This site poses a mixed chemical problem: a strand edge whose backbone needs hydrogen-bond partners lies beside aromatic and aliphatic side chains that need covering. The target is an (S)-ureidoglycine aminohydrolase cupin domain-containing protein from Actinomycetes, and the binder is a 64-residue minibinder. All structures and effects here are computed, and none is confirmed by experiment.

Target sequence: MVGDKAVGEVHWVRTTAADEGKTLFIGLWRSDEQTFPYPFNQDETIHVLEGELLVEYPSGEKVTFVAGDIASFTKGTTTTWTVVKPFKKLFVISD

Starting binder: SNFEEVEEGVYPVRSEIEAGMLQHELIQAAIGELNPDIETTMRFYLIEKDGELYLRAIVRRRLR

A model of the two together, with the target as the first chain:
């Protein structure tokens, strides 16, 4: 492939076999600058390790997260994410 | 959304925004296949070739 650009990477740290509706997943995600819709199909909590993320909520509210911030998002929330500076988060997804 | 795979792990996309959306969807879809006995990483690349955009997803799995 010609013109490849790395845009994101996930490393799964903790996984639980999907069984009888129980889920708990922990991972690391990093990304270079990009903007995309981010629907939360599960509750998700993040700890921002690097960079800057702008999150736009359905209300039109915009919130910026930077290294050190911890945030939690509720299943069913539909946001738009803009990675403003190369970004890394620890994330926890649970049902 | 439905994304058509043109070769293993390679998906045509109409924009960088759509590539980001697909990346999110592929990460979400991987959750059902995760296994505590298997270390999994996923890397994503945006490919531009002949004026066309693609997202390439590379999944590595390694038995713990």
């Amino acid at each position: 492939m010609v013109g490849d650009k790395a845009v994101g990477e996930v490393h799964w740290v903790r996984t639980t076999a999907a069984d009888e509706g129980k889920t708990l997943f922990i991972g690391l995600w990093r990304s270079d600058e990009q903007t995309f819709p981010y629907p939360f199909n599960q509750d998700e909590t993040i700890h921002v390790l690097e960079g800057e993320l702008l999150v736009e909520y359905p209300s039109g509210e915009k919130v910026t997260f930077v290294a050190g911030d911890i945030a939690s998002f509720t299943k069913g929330t539909t946001t738009t994410w803009t990675v403003v500076k190369p970004f890394k988060k620890l994330f926890v997804i649970s049902d | 959304s439905n994304f058509e795979e043109v070769e293993e792990g390679v998906y045509p996309v109409r924009s960088e925004i759509e590539a980001g959306m697909l990346q999110h969807e592929l990460i979400q879809a991987a959750i059902g296949e995760l296994n505590p006995d298997i270390e999994t990483t996923m890397r994503f690349y945006l490919i531009e070739k002949d004026g066309e955009l693609y997202l390439r997803a590379i999944v590595r799995r390694r038995l713990r």

At the start, the binder's second strand pairs with the target between K5 and W12. Its helix covers target V10, W12, F25 and I93, and also reaches F36 to P39. Each round makes replacements in the binder and is compared with the parent, the best design so far.

## Round 1: E48D

Binder E48, on the second strand, only grazes target V2 and G3. E48D leaves an equally good predicted binder, and the parent stays. D48 grazes the same residues, while binder E39 stops packing on target H11. Side-chain length seems unimportant at this fringe.

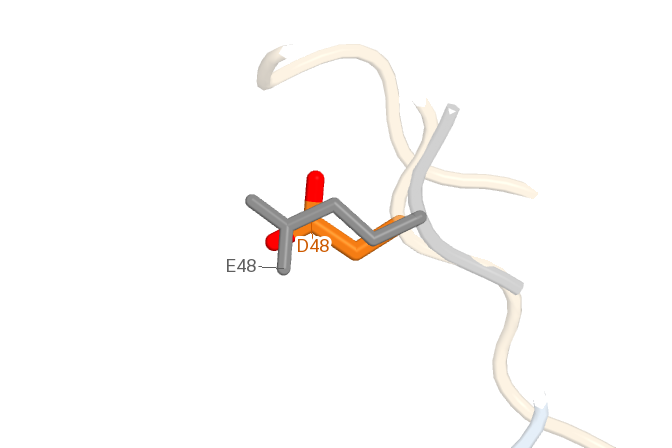
E48D, with the old side chain gray and the new one orange; target residues, blue in close-ups, are too distant to be drawn. Throughout, dashed lines are the polar contacts of just the one model drawn; a bond that most other predictions lack is treated as absent in the text.

## Round 2: R64Y

The binder's last residue, R64, brushes target W12 and V13. Under R64Y, predicted binding is essentially unaffected, and the parent stays. The tyrosine makes the same faint contacts, so its ring apparently finds no useful surface.

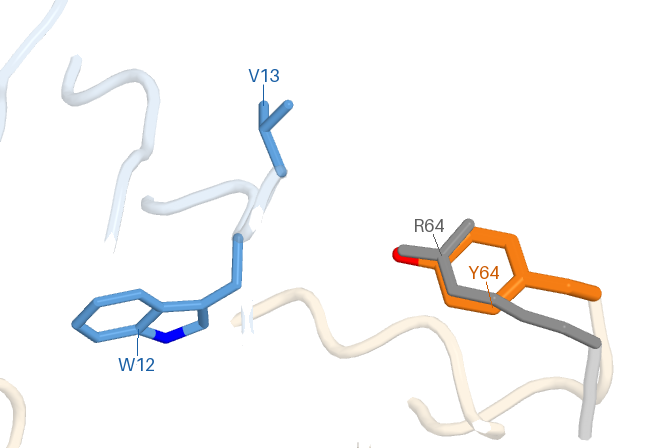
R64Y with target W12 and V13.

## Round 3: F44L

Binder F44, in the pairing strand, lies on target G8 and forms backbone hydrogen bonds with V7 and G8. Taken on its own, F44L is predicted to disfavor binding and is dropped. The complex cannot be placed reliably, so the leucine's contacts are unknown. Glycine leaves an open surface that a flat ring may cover better than a branched chain.

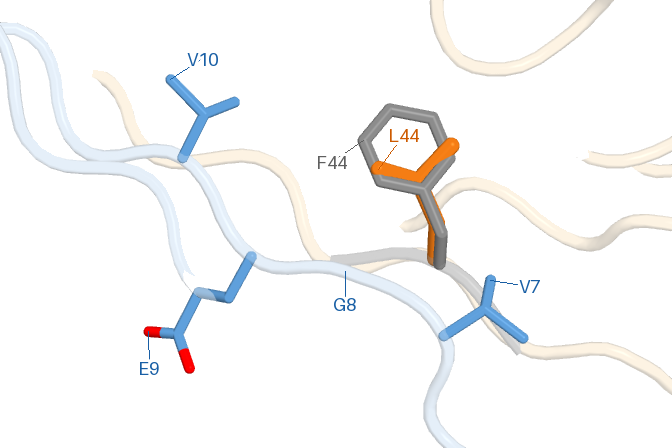
F44L with target V7, G8, E9 and V10.

## Round 4: N35S and E48D

Binder loop residue N35 lightly touches target T15, and binder E48 skims target V2 and G3. The predicted annotation for N35S with E48D is affinity-neutral, and neither is kept. S35 gains a backbone hydrogen bond with target T15, and D48 packs against target M1 and V2. These peripheral contacts seem to add little.

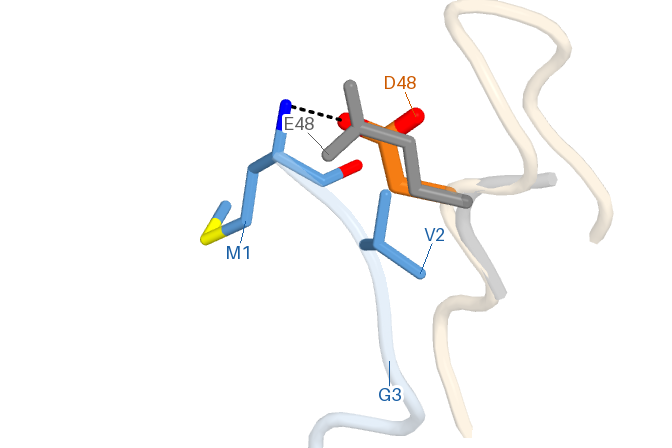
E48D with target M1, V2 and G3.

## Round 5: A30M

Binder A30, on the helix, has no lasting contact with the target. A30M leaves a stronger predicted binder, which becomes the parent. M30 reaches target W12, and binder M42 now packs on that ring too. The longer nonpolar chain probably buries indole surface that alanine cannot reach.

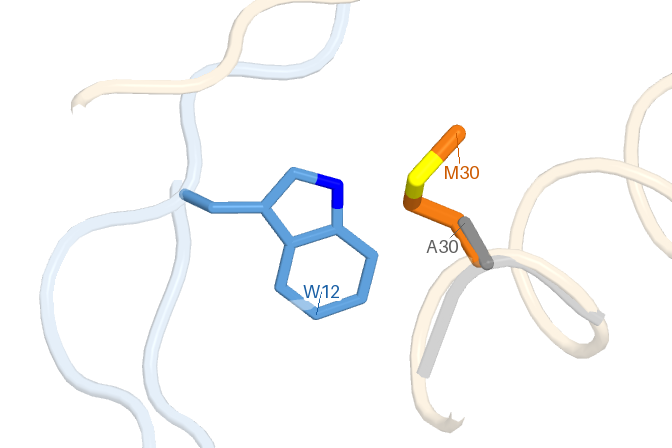
A30M with target W12.

## Round 6: M42Q

Binder M42 pairs with the backbone of target V10 and packs against V10 and W12. Under M42Q, predicted binding is better, and the replacement joins M30 in the parent. Q42 keeps the backbone pairing and trades the packing for a hydrogen bond to target W12. Next door, binder T41 switches from packing on target H11 to hydrogen bonding with it, and now rests on target E9. Glutamine may suit this spot because it offers a polar partner to a tryptophan already flanked by nonpolar groups.

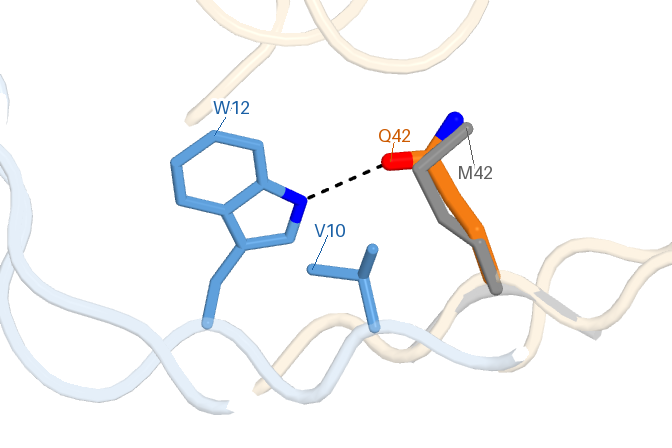
M42Q with target V10 and W12.

## Round 7: I31M and E48D

Binder I31, on the helix, sits against target W12, F25 and I93, while binder E48 now has no steady partner. Taken together, I31M and E48D are predicted to favor binding, and both enter the parent.

M31 covers the same patch, D48 grazes target V2, and binder Q28 gains a hydrogen bond to target N41. A flexible methionine may fit the patch better. The earlier neutral results with E48D point that way, but I31M is never tested alone, so the gain belongs to the pair.

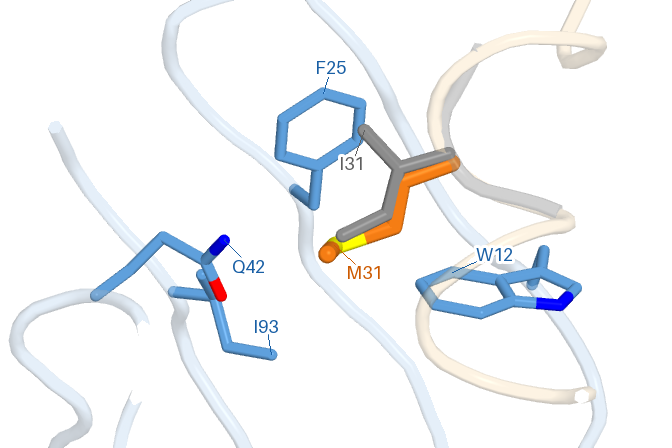
I31M with target W12, F25, Q42 and I93.

## Round 8: I17L

Binder I17, on the helix, lightly touches target T35, F36 and P37. The predicted annotation for I17L is affinity-reducing, so isoleucine stays. L17 packs on target P37, and the contacts do not explain the loss.

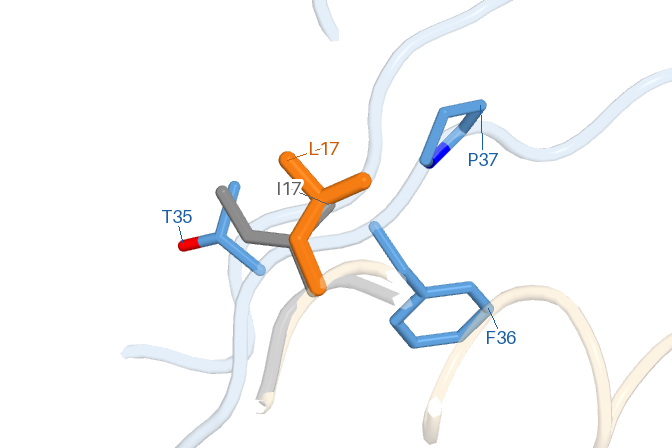
I17L with target T35, F36 and P37.

## Round 9: F44H

Binder F44 still covers target G8 and pairs with the backbone of V7 and G8. F44H leaves a weaker predicted binder and is dropped. H44 keeps the backbone bonds but loses the packing on G8, and binder Y45 comes off target K5.

New contacts from binder E16, I17 and Q23 to target K5, P37 and V7, respectively, do not compensate. With both leucine and histidine faring worse, the position seems to need a large, flat, nonpolar ring.

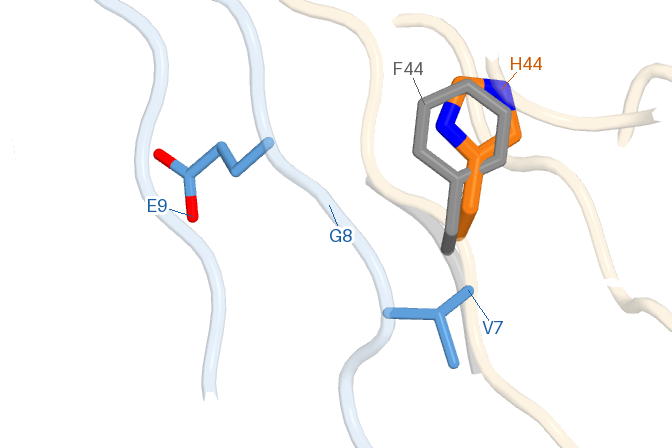
F44H with target V7, G8 and E9.

## Round 10: L34D

Binder L34, in the loop after the helix, packs against target W12, T15 and F25. Under L34D, predicted binding is worse, and leucine stays. D34 holds no steady contact. Binder G32 gains a backbone bond to target T15, while binder R64 loses one to the backbone of target V13. A short, charged side chain is probably a poor cover for this largely nonpolar patch.

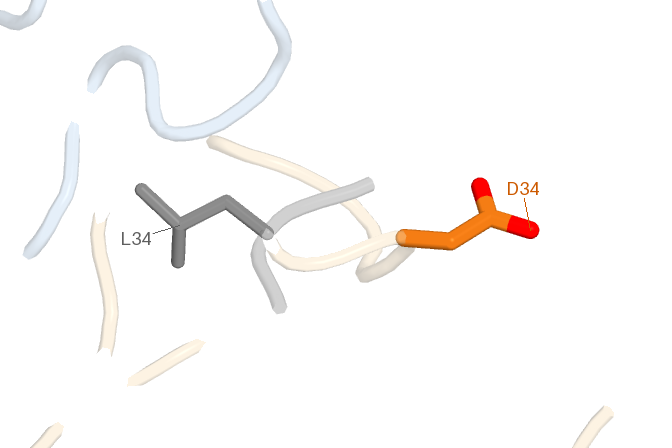
L34D, with the old binder laid onto the new pose and no target residue near enough to be drawn.

## Round 11: T41S

Binder T41, on the pairing strand, rests on target E9 and hydrogen bonds to H11. Taken on its own, T41S is predicted to disfavor binding and is not kept. S41 packs on target H11 but loses both original interactions. Threonine's methyl group may supply packing and orient the hydroxyl, and its branching generally suits strands.

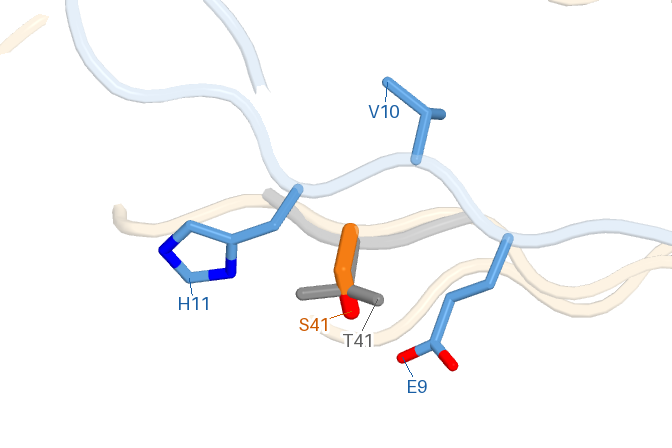
T41S with target E9, V10 and H11.

## Round 12: L34M

The parent's L34 again starts against target W12, T15 and F25. The predicted annotation for L34M is affinity-reducing, so the parent stays. M34 touches the same residues, which leaves the loss unexplained by contacts alone. Since aspartate also fares worse, the site may favor leucine's branched shape as well as its nonpolar character.

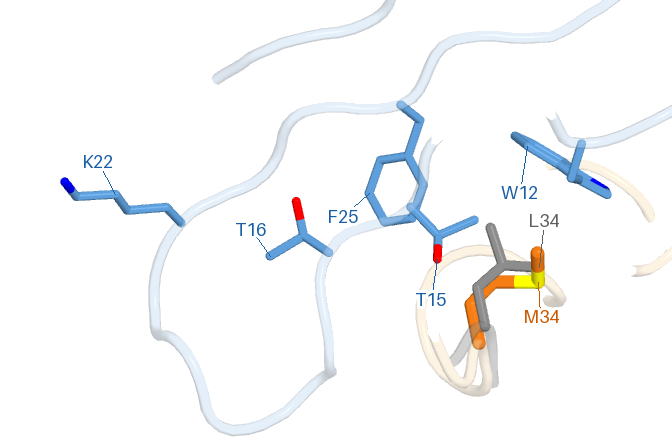
L34M with target W12, T15, T16, K22 and F25.

## Round 13: R43E

Binder R43 packs against target E9 and forms a salt bridge with it. R43E leaves a weaker predicted binder and is dropped. E43 still lies against E9, placing negative charges together, and binder T41 loses its packing there. Exchanging attraction for repulsion is the likely cost.

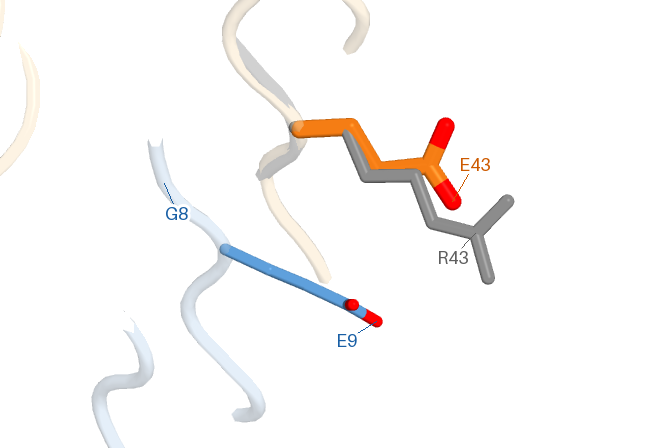
R43E with target G8 and E9.

## Round 14: L46I

Binder L46 forms a backbone hydrogen bond with target K5. Under L46I, predicted binding is worse, and leucine stays. I46 keeps that bond and adds packing on target V7, so the contacts offer no clear explanation.

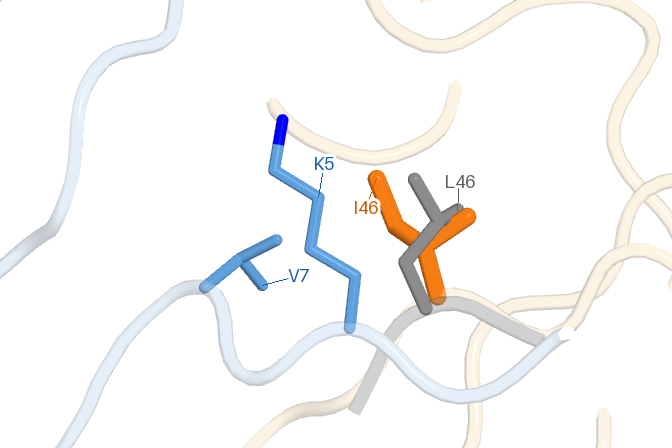
L46I with target K5 and V7.

## Round 15: M21R

Binder M21, on the helix, lies against target P37. Taken on its own, M21R appears binding-neutral in the prediction, and the parent stays. R21 also packs on P37, probably because its long aliphatic stem can stand in for methionine.

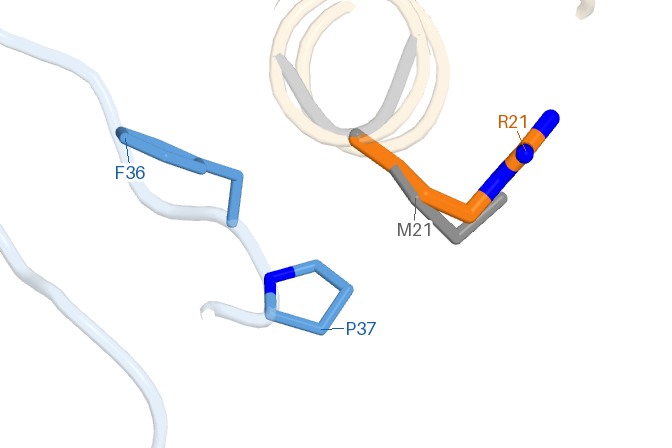
M21R with target F36 and P37.

## Round 16: E16W

Binder E16, on the helix, only brushes target T35. The predicted annotation for E16W is affinity-neutral, and it is not carried forward. W16 is just as loosely engaged, so the added bulk apparently finds no pocket. Elsewhere, binder L46 trades its bond to target K5 for packing on V7, and binder Q23 and I47 lose contact with target W29 and D4, respectively.

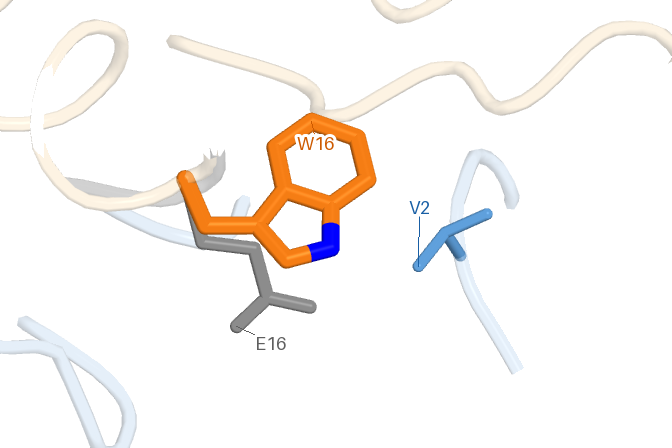
E16W with target V2.

## Round 17: E39V

Binder E39, on the second strand, touches target H11 in the starting design but has no steady partner in the parent. E39V leaves a weaker predicted binder and is dropped. V39 only grazes target W12, and the contacts do not account for the loss.

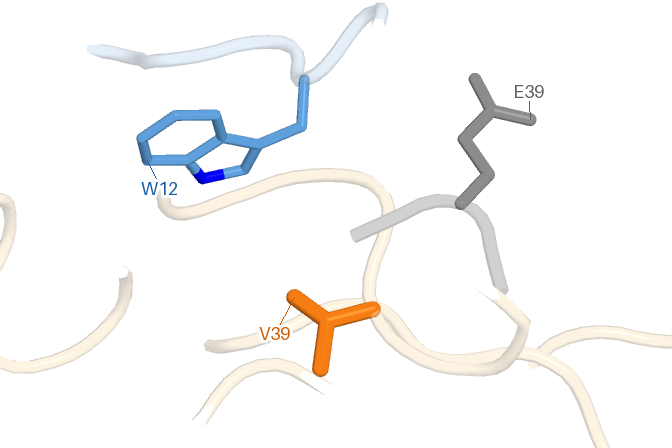
E39V, with the old binder laid onto the new pose and target W12 drawn.

## The resulting design

The best design comes from round 7 and carries A30M, I31M, M42Q and E48D. Its predicted binding is far better than that of the start, and its interface is modelled with confidence.

Final binder: SNFEEVEEGVYPVRSEIEAGMLQHELIQAMMGELNPDIETTQRFYLIDKDGELYLRAIVRRRLR

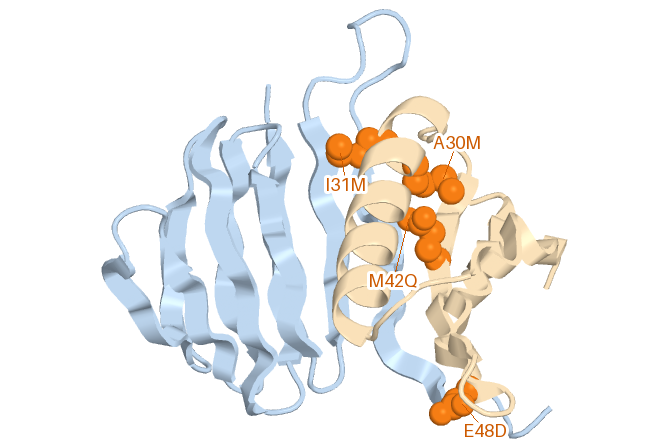
The whole final complex, with the target pale blue, the binder pale orange and the side chains that differ from the start as orange spheres.

## What this target wants

The predictions favor a binder strand paired along target K5 to W12. On that strand, they favor threonine at 41 beside target H11, glutamine at 42 bonding to W12, a positive charge at 43 opposite E9 and phenylalanine at 44 over G8.

Around target W12, F25 and I93, they favor nonpolar cover from the binder: methionine at 30, leucine at 34 and methionine at 31, the last supported only together with D48. Binder positions 16, 21, 35, 48 and 64 tolerate the replacements tried.

The predictions disfavor a negative charge facing target E9, a short charged residue on the nonpolar patch and smaller substitutes for binder F44 or T41. Mild-looking replacements also need care: I17L, L34M, E39V and L46I all lower predicted binding while keeping or adding target contact.